Q: What are the two sequences?

A: The target is acylphosphatase from a Candidatus Woesearchaeota archaeon: MHGLWSKAQCKDADMIALSIIIKGRVQGVHYRRFAKQLADRLGLKGWIRNLENGDVEVLVQGARYKLEIFSEGLRKGPPNSRIDSIEIKKVKEDDFSGFSIIEQT

The starting minibinder has 76 residues: SSPPFRIFLRPLREYLDKIVHLTDKEVAEKKKKEFVAELKKKLKEAGITVSKAEMKEWEEIASIFAEPYIDINNNQ

Computed backbone of the complex, before any changes:
Amino acid sequence: MHGLWSKAQCKDADMIALSIIIKGRVQGVHYRRFAKQLADRLGLKGWIRNLENGDVEVLVQGARYKLEIFSEGLRKGPPNSRIDSIEIKKVKEDDFSGFSIIEQT
Amino acid sequence: SSPPFRIFLRPLREYLDKIVHLTDKEVAEKKKKEFVAELKKKLKEAGITVSKAEMKEWEEIASIFAEPYIDINNNQ
């Protein structure tokens, strides 16, 4: 999404990374596929995984406004999901090649 | 967030509330057009000029959100 915002707006606040924990009925409902599809379309990087306690964890990096759009999607989730809470923390940026679903083994 | 981000948030949330009840592609197109029109109205009221290209980008964002709901209903 090129040219939506001025260079000054983009450059000063653009690249941040978030750690997100989503609680609710978020496993077994295609939540990770929903999130990956959205992240890929927005050009966001990072990963998403299921946690053993039933939560979903996301690490996501990109332009602030795209992360706000992504977060609104996470709050709604895919069909048949129920989102009870979302915790968001700003974290240190890192190098990512894309957005991946991580399988726990 | 900046003023442009705040302007889109309420229209986006209202759109997202509507798409969870989608049943087909024609309804999705109608809701998308309504969202884009409401966003354009709010930007104009705020004195913010947007290009056709910028409004097309918002149409693409709206489509990204609708796709999972259309796909799941089409598989039912």
């Amino acid at each position: 999404m090129h040219g939506l915002w001025s260079k000054a707006q983009c450059k000063d606040a653009d690249m941040i990374a978030l750690s997100i924990i989503i609680k609710g009925r978020v496993q077994g409902v295609h939540y990770r596929r929903f999130a990956k599809q959205l992240a890929d379309r927005l050009g966001l990087k990072g990963w998403i995984r299921n946690l053993e306690n039933g939560d979903v964890e996301v690490l996501v990096q990109g332009a602030r406004y795209k992360l706000e759009i992504f977060s609104e999607g996470l709050r709604k989730g895919p069909p048949n999901s129920r989102i009870d809470s979302i915790e968001i923390k700003k974290v240190k940026e890192d190098d990512f090649s894309g957005f991946s679903i991580i399988e726990q083994t | 967030s900046s003023p442009p981000f705040r302007i889109f948030l309420r229209p986006l949330r209202e759109y997202l509330d509507k798409i969870v009840h989608l049943t087909d592609k024609e309804v999705a197109e109608k809701k998308k057009k309504e969202f884009v029109a409401e966003l354009k109205k709010k930007l104009k009221e705020a004195g913010i000029t947007v290009s056709k290209a910028e409004m097309k980008e918002w149409e693409e964002i709206a489509s990204i959100f609708a796709e999972p709901y259309i796909d799941i209903n089409n598989n039912q």

Q: Where does it sit?

A: On a mostly helical target surface, where hydrophobic F34, L38 and I69 are bordered by charged R33, R41, E72 and K76, beside a loop carrying G77, P78 and P79. The binder faces it with helices 1 and 3. Every structure and binding effect here is a computational prediction, not a measurement.

Q: Binder F8 and R13, in helix 1, pack on target I69 and form a salt bridge with target E72, respectively. Binder E57, in helix 3, touches target M1. Would ordering F8Y+R13L+E57Y give me a better binder?

A: No, a far worse one is predicted, so the start remains the running best. The candidate has no reliable placement on the target. Losing the salt bridge may contribute, but the three mutations cannot be separated.

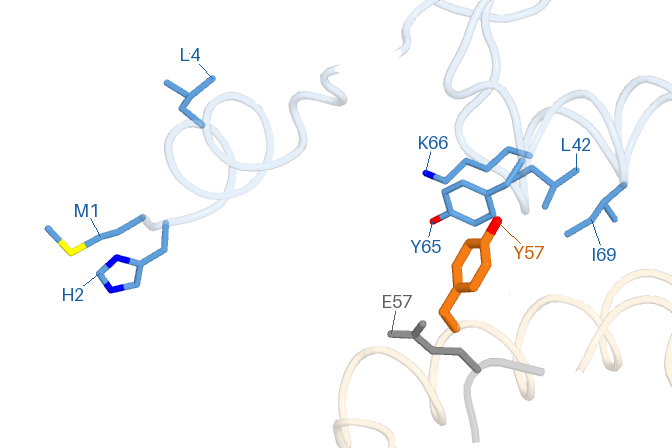
E57Y near target M1, L4 and Y65, with the old side chain gray, the new one orange and target residues blue. Here and below, any dashes link polar atoms that lie close in one sampled model; the text follows the consensus of the predictions, so the two can differ.

Q: Binder P68, in helix 3, rests on target F34 and P79. Would P68F disrupt binding?

A: No, predicted binding is greatly enhanced, making this the running best. The binder shifts: F68 lies against target Q37, binder V20 and H21 reach target P79, and binder E57 hydrogen-bonds to target Y65, while a few older contacts go. Replacing proline probably regularizes the helix and offers more hydrophobic surface.

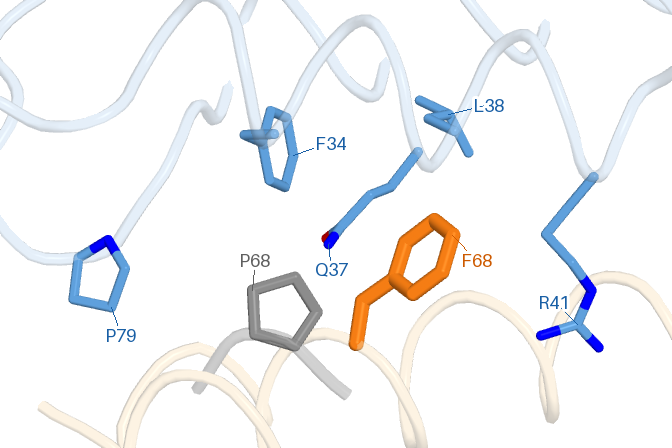
P68F among target F34, Q37, L38, R41 and P79.

Q: In helix 3, binder W58 packs on target W5 and I69, and binder I61 also meets I69. Relative to the running best, is W58Y+I61V tighter or looser?

A: Looser, by prediction, so it is dropped. V61 still meets target I69, but Y58 only grazes target L4, and binder E57 loses its hydrogen bond to target Y65. Shrinking two neighboring side chains together may leave this patch underfilled.

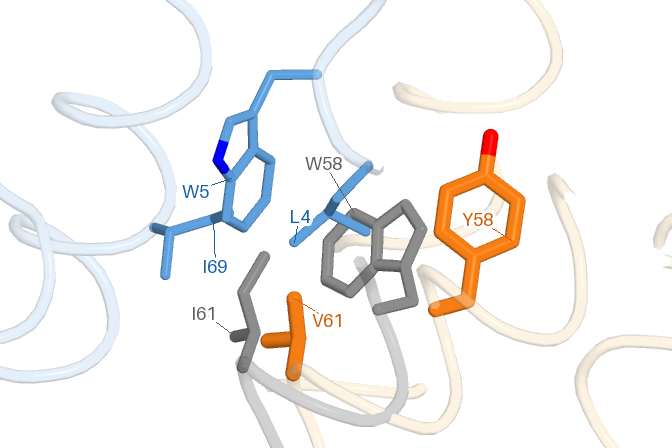
W58Y+I61V beside target L4, W5 and I69.

Q: Binder S1 brushes target E68, F5 in helix 1 covers target Y65, E68 and I69, and E57 hydrogen-bonds to target Y65. Would S1R+F5K+E57T be a better binder to order?

A: No, it is expected to be worse and is not kept. R1 finds no lasting partner, K5 hardly reaches target E68, and T57 lies against target W5. Both the packing and the hydrogen bond at target Y65 are gone, which plausibly explains the decline.

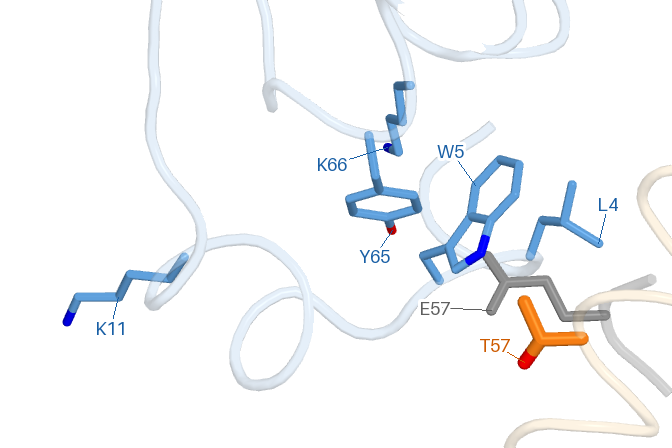
E57T near target L4, W5, Y65 and K66.

Q: Binder L9, in helix 1, leans on target E72, while binder F65, in helix 3, covers target L38, I69 and G73. Would L9K+F65N disrupt binding?

A: Yes, severely in the prediction, and the running best stays. No dependable bound arrangement emerges. Glycine's missing side chain leaves room that a ring can fill, and small, polar asparagine seems a poor substitute, though L9K may share the blame.

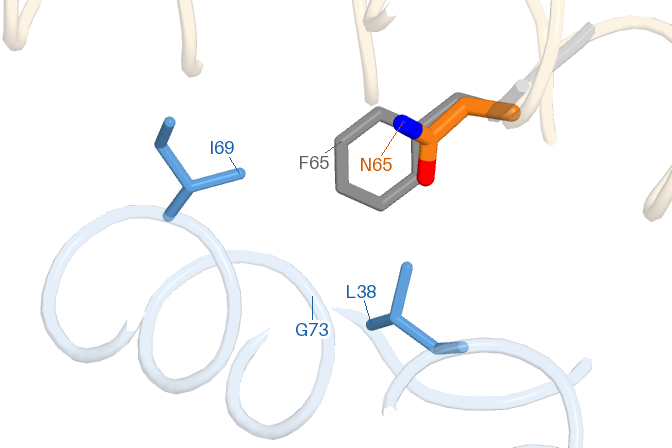
F65N, with the candidate overlaid on the earlier pose, by target L38, I69 and G73.

Q: Binder Y69, in helix 3, packs on target F34 and P79 and hydrogen-bonds to the target's G77 backbone. Binder F5 covers target Y65, E68 and I69, and loop residue Q76 skims target H30 and N80. Is F5W+Y69R+Q76S tighter or looser?

A: Much looser, as modelled, so it is discarded. Binder W5 gains a hydrogen bond to target D12 but leaves target I69, and S76 makes no stable contact. R69 keeps the backbone hydrogen bond yet loses its packing, and binder V20 and H21 also leave target P79. Polar bonds apparently cannot make up for that lost hydrophobic cover.

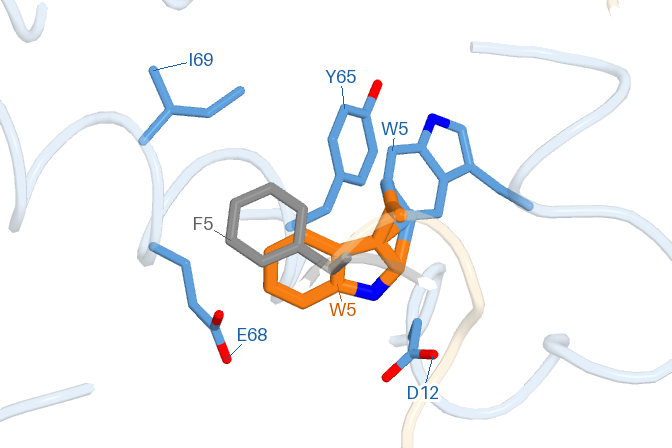
Binder mutation F5W near target D12, Y65, E68 and I69.

Q: Binder loop residues T49 and Q76 make only glancing contact, T49 with target G3 and Q76 with target H30 and N80. Would ordering T49A+Q76G get me a better binder?

A: No, an equivalent one is predicted, and the running best is unchanged. A49 has no regular partner, and G76 still brushes target H30. These peripheral side chains probably contribute little.

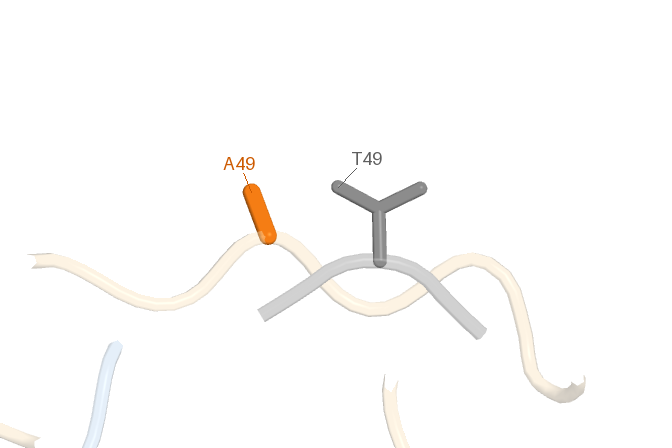
T49A, with no target residue near enough to draw.

Q: In helix 1, binder P3 has no consistent target contact, R13 pairs with target E72 near the like-charged R75, and L16 rests on target K76. Would P3V+R13S+L16M disrupt binding?

A: Yes, computed binding weakens, so these are left behind. V3 stays clear, S13 hydrogen-bonds to target K76, and M16 touches target E72 and K76. The salt bridge is gone, along with some packing by binder L12 and V20, and the new contacts seem too little to compensate.

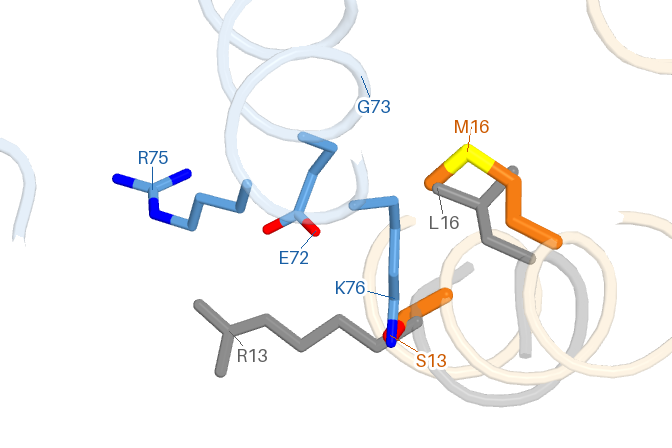
R13S+L16M beside target E72, G73, R75 and K76.

Q: In helix 3, binder W58 sits on target W5 and I69, E60 has no settled partner, and F68 lies on target Q37. Is W58Y+E60K+F68I tighter or looser?

A: Tighter, by prediction, and it becomes the running best. Y58 only skims target W5 and K60 stays unengaged, but I68 meets target F34, Q37 and L38. Binder D71 gains a hydrogen bond to target Q37, and binder I72 reaches target F34. Compact isoleucine may nestle in better than a ring, although no candidate isolates it.

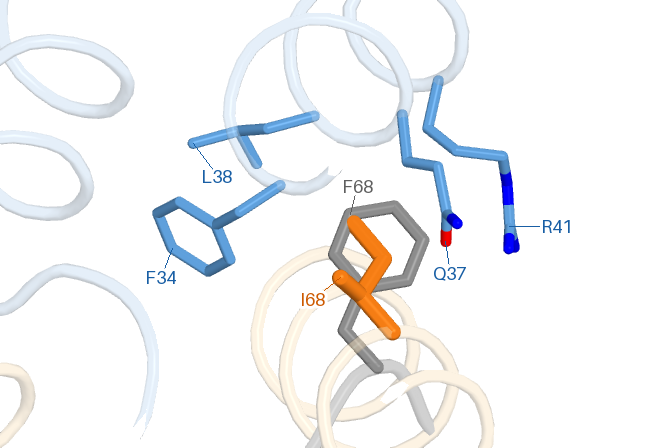
F68I among target F34, Q37, L38 and R41.

Q: Neither binder P11, in helix 1, nor I48, in a loop, keeps contact with the target. Would ordering P11L+I48E give me a better binder?

A: Yes, a better one is predicted, and both mutations are carried forward. Neither new residue engages the target, though binder L9 now packs on target E68 and I69. The contacts do not clearly explain the gain, which may come indirectly through the binder's fold.

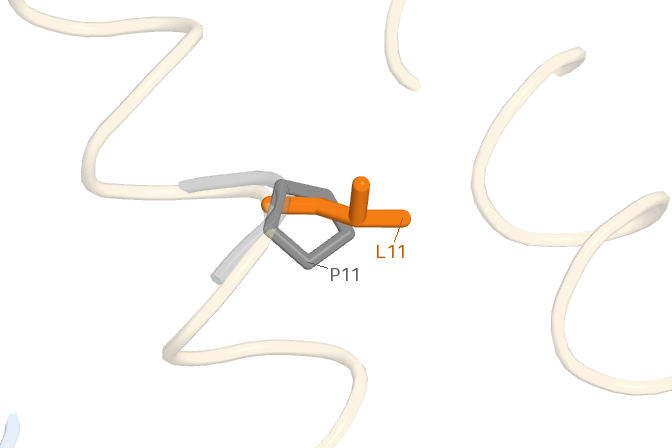
P11L, with no target residue within drawing range.

Q: In helix 1, binder F8 touches target I69 and D17 forms a salt bridge with target K76. Would F8Y+D17N disrupt binding?

A: No, predicted binding looks undisturbed, and the running best stands. Y8 keeps the same packing, and N17 hydrogen-bonds to target K76, so a neutral polar partner seems sufficient there. This also makes F8Y a less likely culprit in the first candidate.

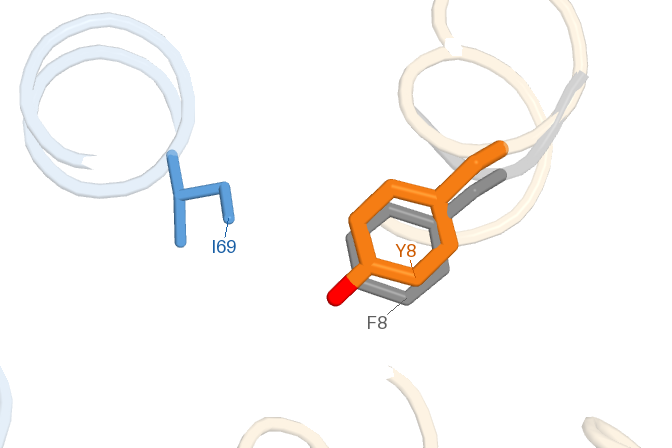
F8Y next to target I69.

Q: Binder F5 spans target Y65, E68 and I69, and E67, in helix 3, forms a salt bridge with target R41. Is F5L+E67D tighter or looser?

A: Neither; modelled affinity is about level, so nothing is adopted. L5 packs on target D12 and Y65, and D67 preserves the salt bridge. Each probably retains enough of the original chemistry, one being hydrophobic and the other acidic.

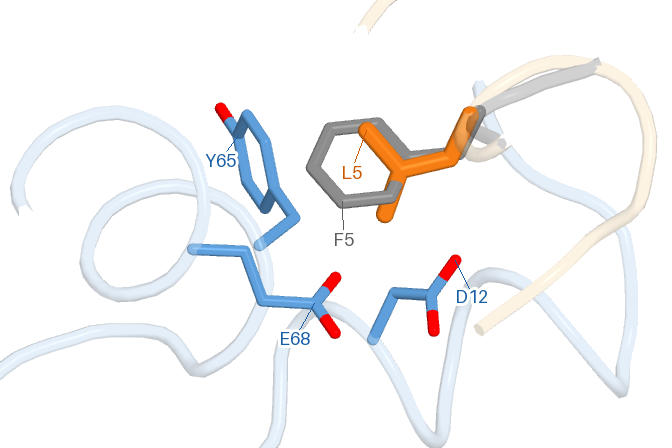
F5L by target D12, Y65 and E68, with the old binder overlaid on the new pose.

Q: Binder L12, in helix 1, now only grazes target I69 and E72. Would L12F be a better binder to order?

A: No, it is predicted to be equivalent and is not taken up. The larger ring settles on target E72, but binder L9 loses its hold on target E68 and I69. The gain and loss may simply cancel.

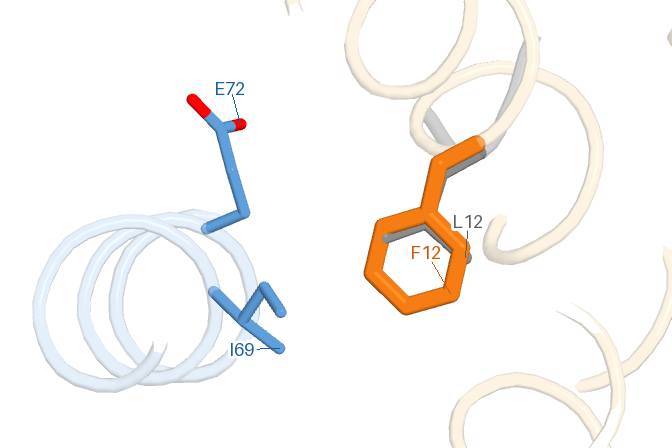
L12F beside target I69 and E72.

Q: Binder L11 and K60 both lack a lasting target contact. Would restoring the starting residues with L11P+K60E disrupt binding?

A: No, computed binding is much the same, and the running best keeps L11 and K60. P11 stays clear, E60 brushes target M1, and some nearby packing is exchanged. This hints that the earlier gains owe more to the accompanying mutations, including I48E, than to these two positions.

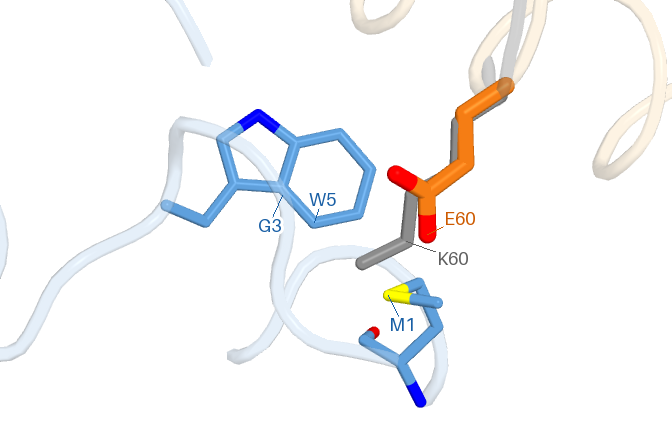
K60E near target M1, G3 and W5.

Q: Binder Y69 packs on target F34 and P79 and bonds to the target's G77 backbone. Binder D71, also in helix 3, forms a salt bridge with target R33 and a hydrogen bond with target Q37. Is Y69L+D71W tighter or looser?

A: Neither; predicted affinity roughly matches the running best, which stays. L69 still touches target F34, binder F65 joins it there, and W71 lies against target R33 and Q37. Added packing may offset the lost polar bonds.

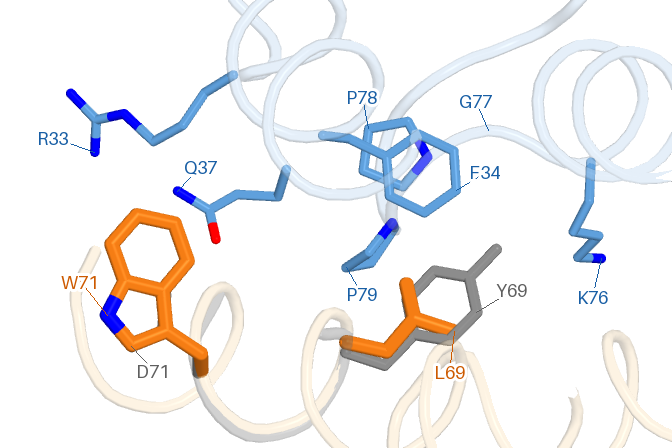
Y69L+D71W near target R33, F34, Q37, G77 and P79.

Q: Binder R13 pairs with target E72, E57 hydrogen-bonds to target Y65, and D71 bonds to target R33 and Q37. Would ordering R13F+E57R+D71Y give me a better binder?

A: No, a worse one is expected, so it is set aside. F13 packs on target E72 and K76, R57 on target L4 and W5, and Y71 on target R33 and Q37. The binder shifts, with its F5 leaving target Y65 and its F8 leaving target I69. Since a ring at binder position 71 was tolerated before, the lost bonds at 13 and 57 are likelier causes.

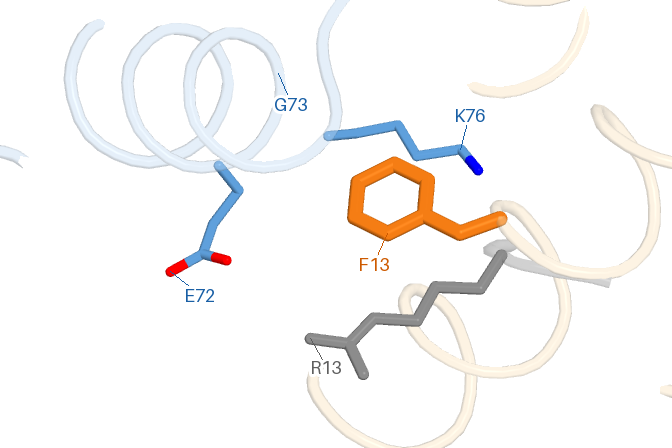
R13F by target E72, G73 and K76, with the old binder superposed on the new pose.

Q: Which design is best overall?

A: The one carrying P11L+I48E+W58Y+E60K+P68I, predicted to bind far better than the start, with a confidently modelled interface: SSPPFRIFLRLLREYLDKIVHLTDKEVAEKKKKEFVAELKKKLKEAGETVSKAEMKEYEKIASIFAEIYIDINNNQ

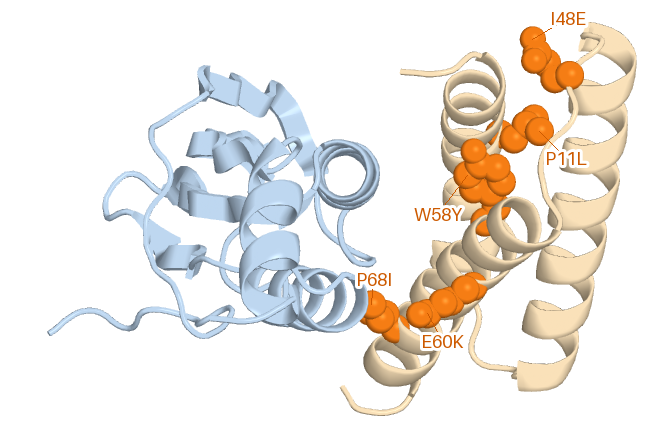
The final complex, with the target pale blue, the binder pale orange and side chains that differ from the start as orange spheres.

Q: What does this target want from a binder?

A: The predictions favor a hydrophobic center. Binder F65 covers target L38, I69 and G73, supported by F5, F8, L9 and I61 around target I69. Binder position 68 favors a hydrophobic residue over proline, with isoleucine reaching target F34 and L38. Binder Y69, I72, V20 and H21 enclose target P79.

Around the rim, they favor binder R13 opposite target E72 and binder E57 opposite target Y65. Every candidate replacing either fares worse, though always alongside other mutations. An acid at binder 67 suits target R41, while binder 17 accepts a neutral polar residue and 71 can accept a ring.

They disfavor combinations that put charged or strongly polar side chains at binder 5, 9, 65 or 69, or that shrink 58 and 61 together.